User: My target is a bacterial DUF1801 domain-containing protein: MTSDPGTVDEYIAAAPQHARTILQEIRQVVRAAAPDAEEVISYKMPTLKQHGVLIHYGAFKHHIGVFPPVAGDATLERALEPYAGPKGNLRFPMDRPIPLSLVRRIVKLRLEQNIARASEKSSRSKRKTSGRGIL

My starting nanobody is: QVQLVETGGGLVQPGGSLKLSCAASGSNIRIIIAGWYRQAPGKQRELVATMISDGTTKSEDSVKGRFTISRDNAKNTVYLQMNSLKPEDTAVYYCNALILTSGALEYWGQGTQVTVSS

Backbone model:
């Protein structure tokens, strides 16, 4: 009985041949952008986490899907518009070069956002005396 | 604080149906990916169905044609409609969601038992 891939290595090895090189390129870029991030499988997709999710990426029939949507950087959001559906989930067609520089920028932005949120949460906890809950 | 709560589990006869619900509590939440996982005794947890916020769904091969994931955007609730249930579907079912607030965090429910037995 075959289970889901447990590692990104296993995921890529099991991917269709045309997607394997693309996945390795993306993997190299995302790991370099967040070298301290934990690499795992979630939703049967390669995932990086550091203080929360940085990126899920995976091979679909004709594209690489990237999640979650990007917010908080209007210039990057504009650059990503050609790849975004109505809800902002990203699709990078595999029949064209993957915009690896945009992928790197996505990871770096989310790392900054995750670090800032974690720092804010810590400060809010220390100041809480009469308030309710954390965000 | 975001919480996921599953309901709808129970005992059902083979061939029967159940509908599981997973309600996300919290304000200004946006579910990006939702999934239903299951874990039978002595087995690893496995994904059975996935929904992406654009409406894309996938049911895994073991349940394809029998289980359907859906959502009610107004209620921040994700469902798993389970039809033609078999004894091998007996498991604890967990909902899981990637939720965007100020960052992207993954949440798990505590699980709901589904038992298919004659």
């Amino acid at each position: 009985m075959t289970s889901d891939p447990g590692t990104v290595d296993e995921y890529i090895a099991a991917a269709p041949q045309h997607a394997r090189t693309i996945l390795q390129e993306i993997r190299q870029v995302v790991r370099a952008a967040a070298p301290d991030a934990e690499e795992v499988i979630s939703y049967k997709m390669p995932t990086l986490k550091q203080h929360g999710v940085l990126i899920h990426y995976g091979a679909f029939k004709h594209h690489i899907g990237v999640f979650p949507p990007v917010a908080g950087d209007a210039t990057l959001e504009r650059a990503l518009e050609p790849y975004a559906g109505p809800k902002g989930n990203l699709r990078f067609p595999m029949d064209r070069p993957i915009p690896l520089s945009l992928v790197r920028r996505i990871v770096k932005l989310r790392l900054e956002q995750n670090i800032a949120r974690a720092s804010e949460k810590s400060s809010r906890s220390k100041r809480k005396t009469s308030g309710r809950g954390i965000l | 604080q975001v919480q996921l709560v599953e309901t709808g589990g129970g005992l059902v006869q083979p061939g029967g149906s159940l509908k599981l619900s997973c309600a996300a509590s919290g304000s200004n939440i946006r579910i990006i990916i939702a999934g239903w996982y299951r874990q039978a005794p002595g087995k690893q947890r496995e994904l059975v169905a996935t929904m992406i916020s654009d409406g894309t769904t996938k049911s895994e091969d073991s349940v394809k044609g029998r289980f359907t994931i859906s959502r009610d955007n107004a209620k921040n609730t994700v469902y798993l409609q389970m039809n033609s249930l078999k004894p091998e579907d007996t498991a604890v079912y967990y909902c899981n969601a990637l939720i965007l607030t100020s960052g992207a965090l993954e949440y798990w429910g505590q699980g709901t038992q589904v038992t298919v037995s004659s």

How does it sit on the target?

Reply: It has no reliably predicted placement, so its contacts are unknown. All structures and binding effects here are computational predictions, with no experimental measurements behind them. Residues are numbered sequentially along each chain, not by an antibody scheme.

User: What does E106R do in the binder's CDR3 loop?

Reply: Glu106 has no assignable partner, and reversing its charge lowers predicted affinity. The mutant also lacks a settled position, so contacts cannot explain the result. The starting design remains the current lead.

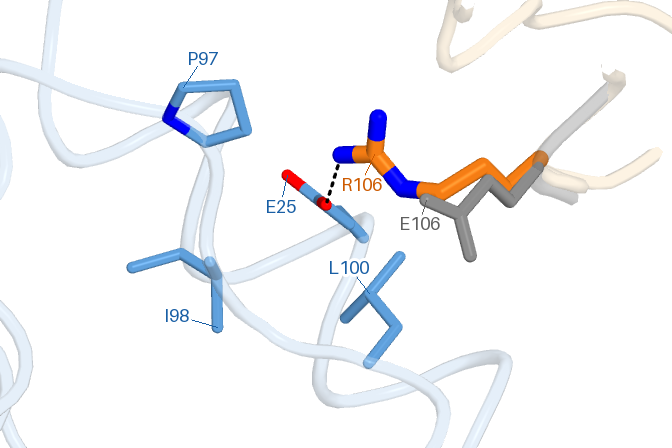
E106R with target Glu25, Pro97, Ile98 and Leu100; close-ups show the old side chain in gray, the new one in orange and target residues in blue. These views use one predicted model apiece and draw its polar contacts as dashes; some don't hold up in repeat predictions, and the text doesn't count them.

User: What about D54N with L105N?

Reply: Binder Asp54 in CDR2 and Leu105 in CDR3, neither with known contacts, both become asparagine. The mutant is predicted to bind worse. Its placement is still uncertain, leaving the cause open.

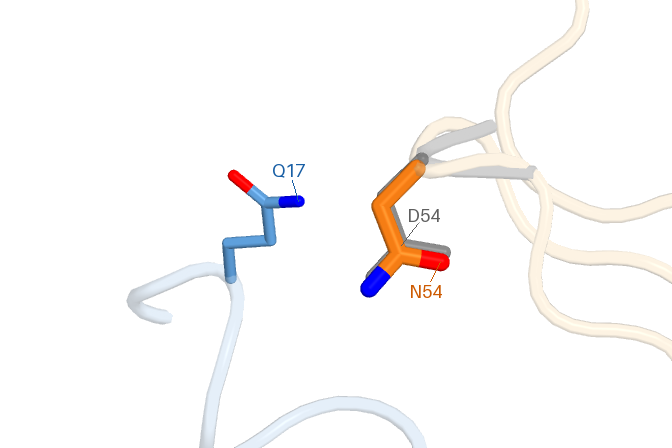
D54N with target Gln17.

User: And I32Y?

Reply: This gives CDR1 a large aromatic ring in place of Ile32, whose partners are undefined. Predicted binding is weaker, and no dependable interface emerges to say why. Isoleucine stays.

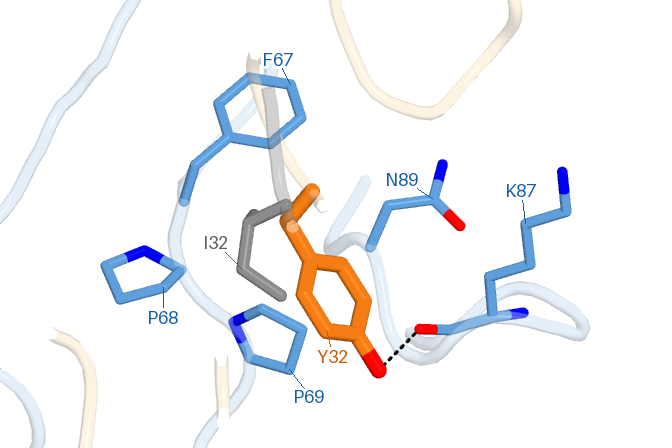
I32Y with target Phe67, Pro68, Pro69, Lys87 and Asn89.

User: What happens with G103T?

Reply: Gly103 in CDR3 has no side chain and no established contact. With threonine, predicted affinity is much higher, and this mutant becomes the current lead. The nanobody now takes a definite position, with its Thr103 hydrogen bonding to Arg110 on a target helix. The hydroxyl can accept a bond from arginine, and the branched side chain probably also steadies a loop that glycine leaves flexible.

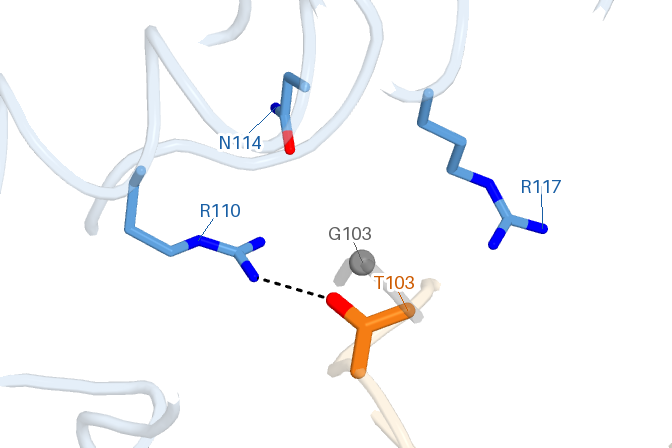
G103T with target Arg110, Asn114 and Arg117.

User: How about S53A plus L105N?

Reply: In CDR2, Ser53 rests against target Lys87 and hydrogen bonds to target Asn89, while binder Leu105 grazes target Arg117. The pair is predicted to be very harmful, and the defined placement is lost. Alanine lacks serine's hydrogen-bonding hydroxyl, a plausible cost, but the leucine change may contribute too.

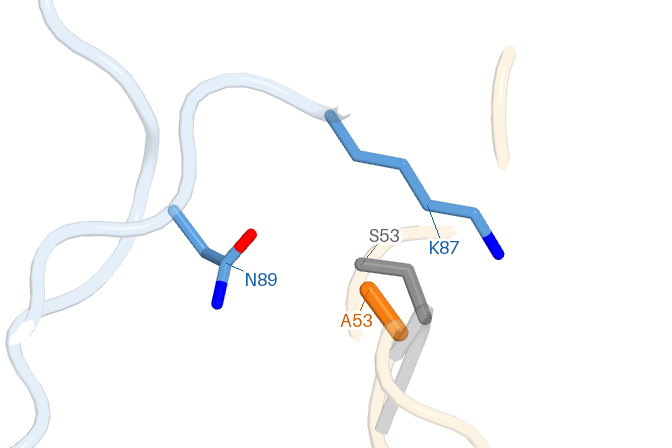
S53A with target Lys87 and Asn89.

User: What do I52F and E106Q do together?

Reply: Ile52 in CDR2 nestles against target Phe60 and Phe67, and binder Glu106 forms a salt bridge with target Lys49. Predicted binding is far weaker, with no trustworthy arrangement of the complex. Phenylalanine may crowd the aromatic patch, and glutamine removes the charge that pairs with lysine. Either could be responsible.

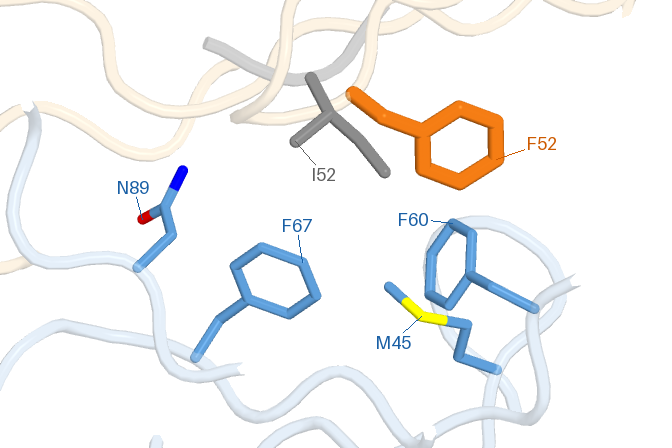
I52F with target Met45, Phe60, Phe67 and Asn89.

User: And G35F with L98R?

Reply: Gly35 in CDR1 just brushes target Tyr43. Leu98 in CDR3 makes a backbone hydrogen bond to that tyrosine and leans on target Pro68. This mutant is predicted to bind much worse and cannot be placed reliably. A ring may not fit where glycine sits, and arginine brings charge to a nonpolar contact, though their effects are not separated.

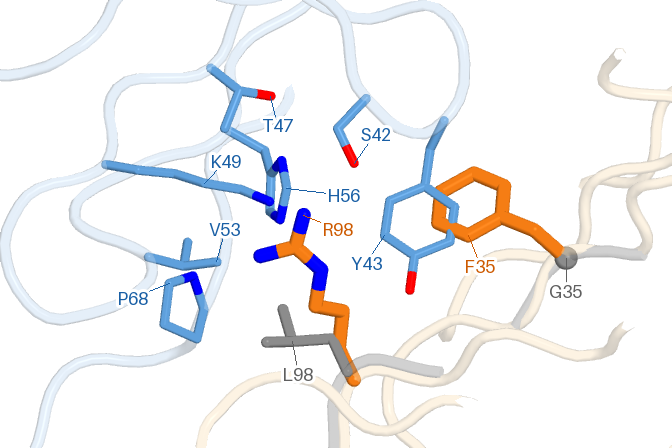
L98R and G35F with target residues including Tyr43, Lys49, His56 and Pro68.

User: What about I33V and L105M?

Reply: Ile33 in CDR1 lies against target Tyr43, His56 and Phe67, whereas binder Leu105 only skims target Arg117. Predicted affinity is much lower, and the orientation becomes uncertain. Valine is one carbon smaller and may underfill the space among those rings, but the methionine could share the blame.

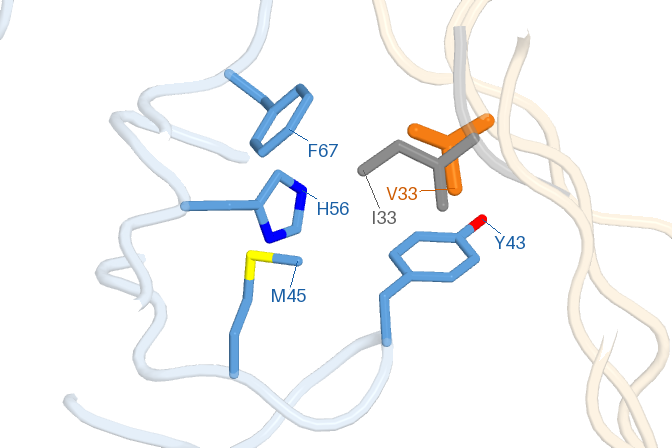
I33V with target Tyr43, Met45, His56 and Phe67.

User: How do K58M and N96V fare?

Reply: Lys58 in CDR2 has no lasting target contact, while Asn96 in CDR3 touches and hydrogen bonds to target Tyr43. The mutant is predicted to bind better, so both changes join Thr103 in the current lead.

Binder Met58 now lies against target Lys44, and binder Val96 keeps the packing against Tyr43 without the hydrogen bond. That tyrosine also loses a bond to the backbone of binder Ala97 and gains one to binder Glu106. Methionine may help by replacing a positive charge near Lys44 with a nonpolar chain, and valine may suit the tyrosine ring, but neither can be credited alone.

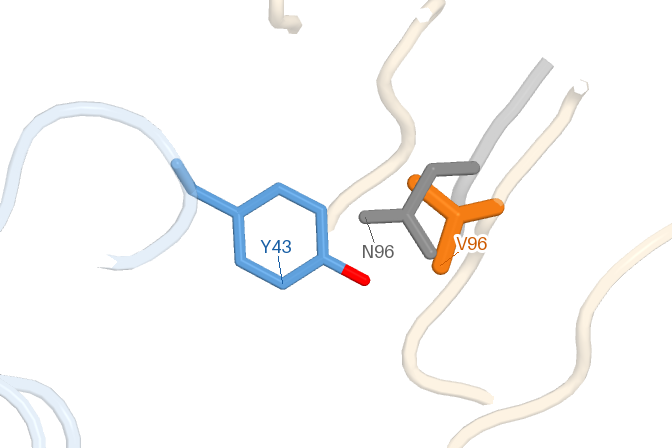
N96V with target Tyr43.

User: What follows from A97M with T103W?

Reply: In CDR3, Ala97 makes only glancing contact with target Tyr43, and Thr103 holds the hydrogen bond to target Arg110. Predicted binding is much weaker than for the current lead. Binder Met97 still hardly reaches the tyrosine, while Trp103 gives up the bond and lies against target Gln113, Ala116 and Arg117. The added packing apparently cannot replace a specific polar contact, although methionine may carry its own cost.

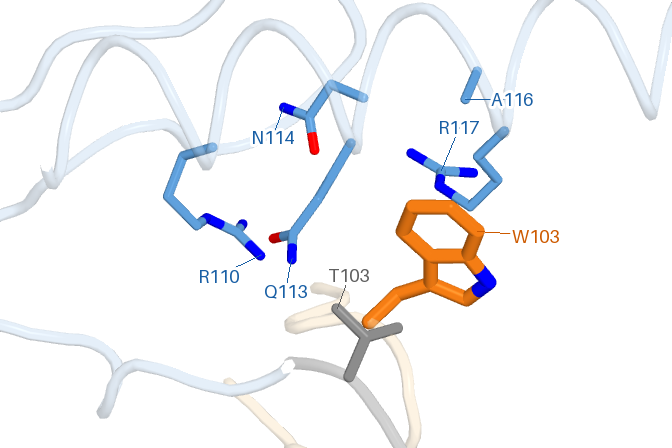
T103W with target Arg110, Gln113, Asn114, Ala116 and Arg117.

User: And I52P with T103G?

Reply: Binder Ile52 contacts target Phe60 and Phe67, and binder Thr103 bonds to target Arg110. Replacing both is predicted to be very harmful and leaves no clear binding position. Restoring glycine undoes the earlier gain, which may be explanation enough, and proline could also distort the CDR2 backbone.

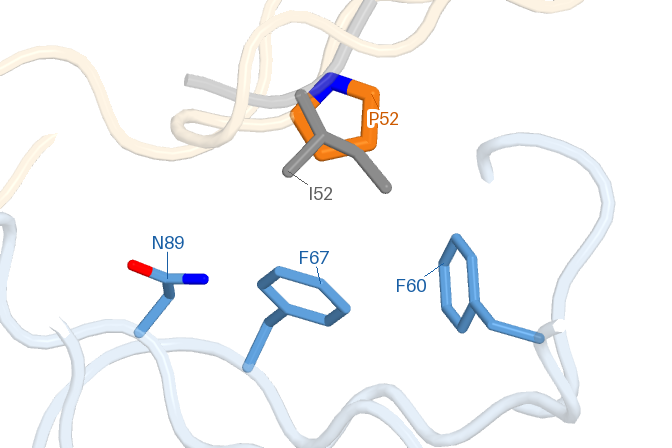
I52P with target Phe60, Phe67 and Asn89.

User: What does I52L do alone?

Reply: It swaps the isoleucine against target Phe60 and Phe67 for its isomer. Predicted affinity is far lower, and the nanobody loses its settled position. Leucine is similar in size and greasiness but branches one carbon farther from the backbone, so this patch seems to select for shape as well as hydrophobicity.

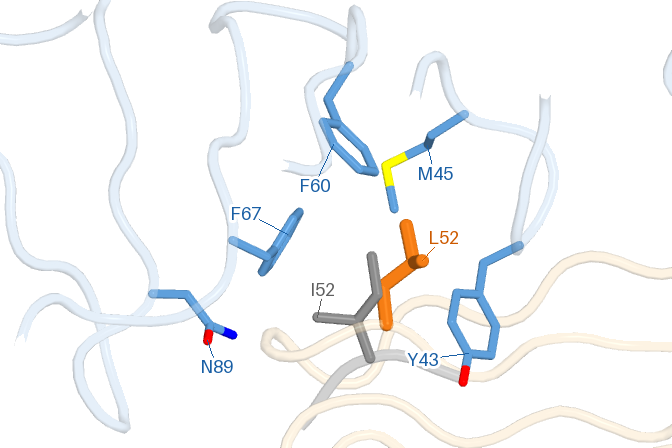
I52L with target Tyr43, Met45, Phe60, Phe67 and Asn89.

User: How about T56F and E106N?

Reply: Thr56 in CDR2 sits against target Phe60, and binder Glu106 links to both target Tyr43 and Lys49. The mutant is predicted to bind far worse, with no reliable interface to inspect. Shorter, neutral asparagine cannot keep the salt bridge, a likely cost. Whether the new phenylalanine is tolerated cannot be told from this pair.

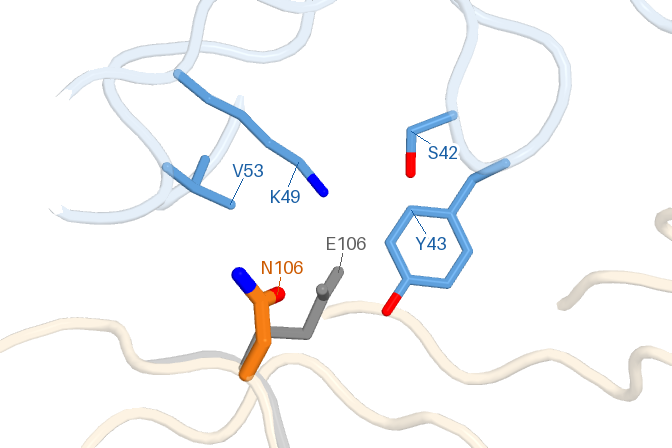
E106N with target Ser42, Tyr43, Lys49 and Val53.

User: And E106D by itself?

Reply: Binder Glu106 hydrogen bonds to target Tyr43 and pairs with target Lys49; aspartate keeps the charge on a chain one carbon shorter. Predicted binding is much weaker, and the placement is no longer dependable. Charge alone thus appears insufficient: the carboxylate probably needs glutamate's reach to meet both partners.

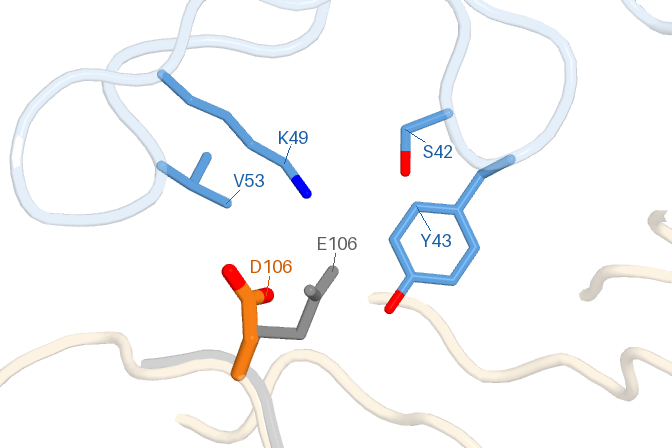
E106D with target Ser42, Tyr43, Lys49 and Val53.

User: What about A97L with L98G?

Reply: Binder Ala97 lightly touches target Tyr43, and binder Leu98 rests on target Pro68. Together the changes are predicted to be very harmful, leaving the complex poorly defined. Glycine removes the side chain that meets the proline and may loosen CDR3, while extra bulk at position 97 could disturb the loop's base.

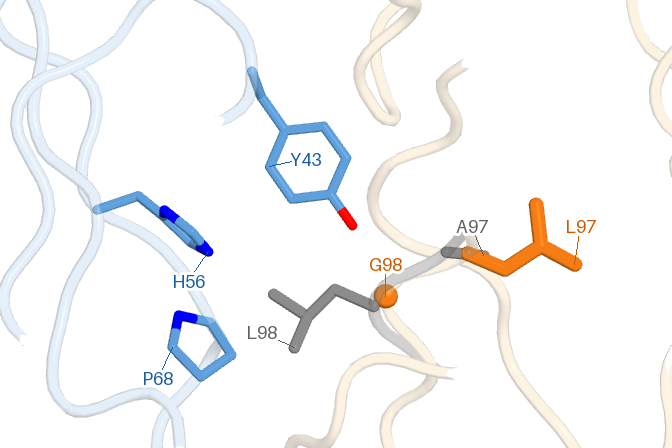
L98G and A97L with target Tyr43, His56 and Pro68.

User: What do I33L and S59R do?

Reply: Binder Ile33 meets target Tyr43, His56 and Phe67, and Ser59 in CDR2 grazes target Lys44. Predicted affinity is lower, so the current lead stands. Binder Leu33 keeps those partners and adds target Met45, binder Met58 picks up target Phe60, and Arg59 finds no steady partner. The added contacts do not explain the decline. Arginine's charge near Lys44 might be unfavorable, or leucine might fit less comfortably.

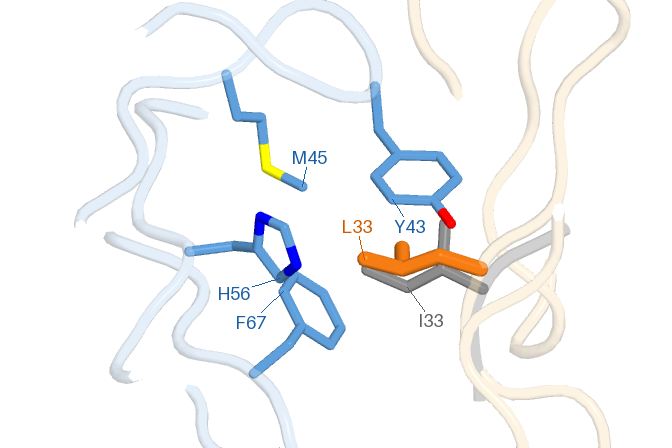
I33L with target Tyr43, Met45, His56 and Phe67.

User: And S53N with S59H?

Reply: Binder Ser53 contacts target Lys87 and hydrogen bonds to target Asn89, while binder Ser59 brushes target Lys44. Predicted binding is stronger, and both changes enter the current lead. Asn53 keeps the same interactions, and His59 remains marginal, so the contacts reveal no clear cause. The amide may offer better hydrogen-bond geometry, but histidine could equally contribute.

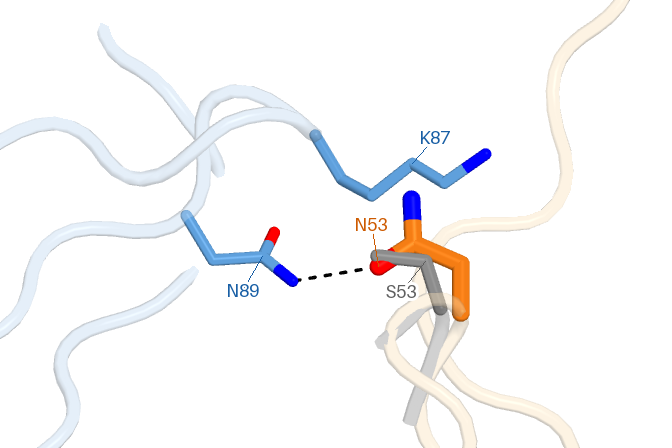
S53N with target Lys87 and Asn89.

User: What happens with G35I and E106T?

Reply: Binder Gly35 skims target Tyr43. Binder Glu106 bonds to that tyrosine, pairs with target Lys49 and now also touches target Val53. The mutant is predicted to bind much worse and has no settled orientation. Threonine lacks glutamate's charge and length, and isoleucine may crowd the tyrosine. Neither change is kept.

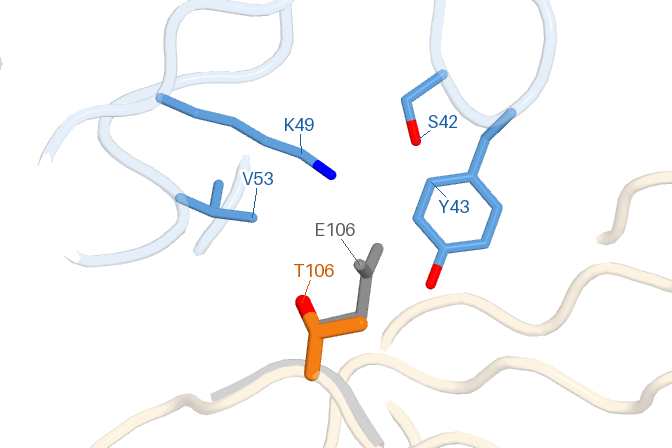
E106T with target Ser42, Tyr43, Lys49 and Val53.

User: Which design comes out best overall?

Reply: The one carrying S53N, K58M, S59H, N96V and G103T: QVQLVETGGGLVQPGGSLKLSCAASGSNIRIIIAGWYRQAPGKQRELVATMINDGTTMHEDSVKGRFTISRDNAKNTVYLQMNSLKPEDTAVYYCVALILTSTALEYWGQGTQVTVSS

Its predicted affinity is much higher than the starting design's, and its modelled interface is well defined.

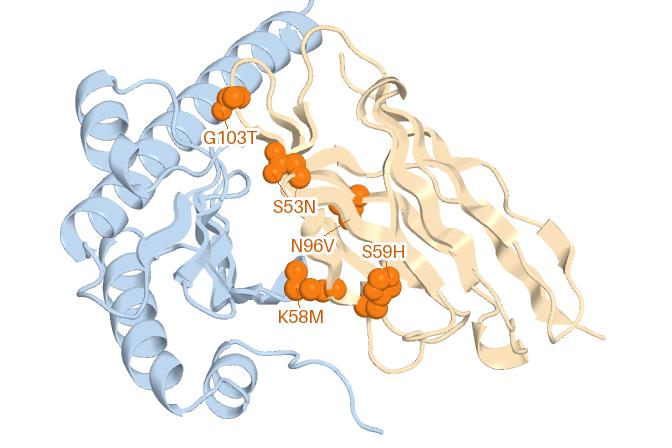
The whole final complex, with the target pale blue, the binder pale orange and side chains that differ from the start as orange spheres.

User: What does this target want from a binder?

Reply: The predictions favor closely fitted, mostly nonpolar side chains around the target's rings. Target Tyr43 is surrounded by binder Ile33, Leu47, Thr50 and Val96, with hydrogen bonds from binder Tyr37, Glu106 and the Leu98 backbone. Target Phe67 meets binder Ile33 and Ile52, and the latter also covers target Phe60. Binder Leu98 and Ala104 rest on target Pro68, and binder Ile32 on target Pro69.

Around that core, they favor binder Thr103 for bonding to target Arg110, a full-length Glu106 for target Lys49, a small hydrogen-bonding residue such as Asn53 for target Asn89, and uncharged Met58 beside target Lys44. Framework Glu60 and Asp61 sit near the like-charged target Asp4, a possible liability that no mutant tests.

They argue most directly against reshaping binder Ile52 or shortening Glu106, where even conservative changes are predicted to be very harmful. Less certainly, since the evidence comes from paired changes, they disfavor bulk at binder positions 35, 97 and 103 and the replacement of Ile33, Leu98 or Leu105.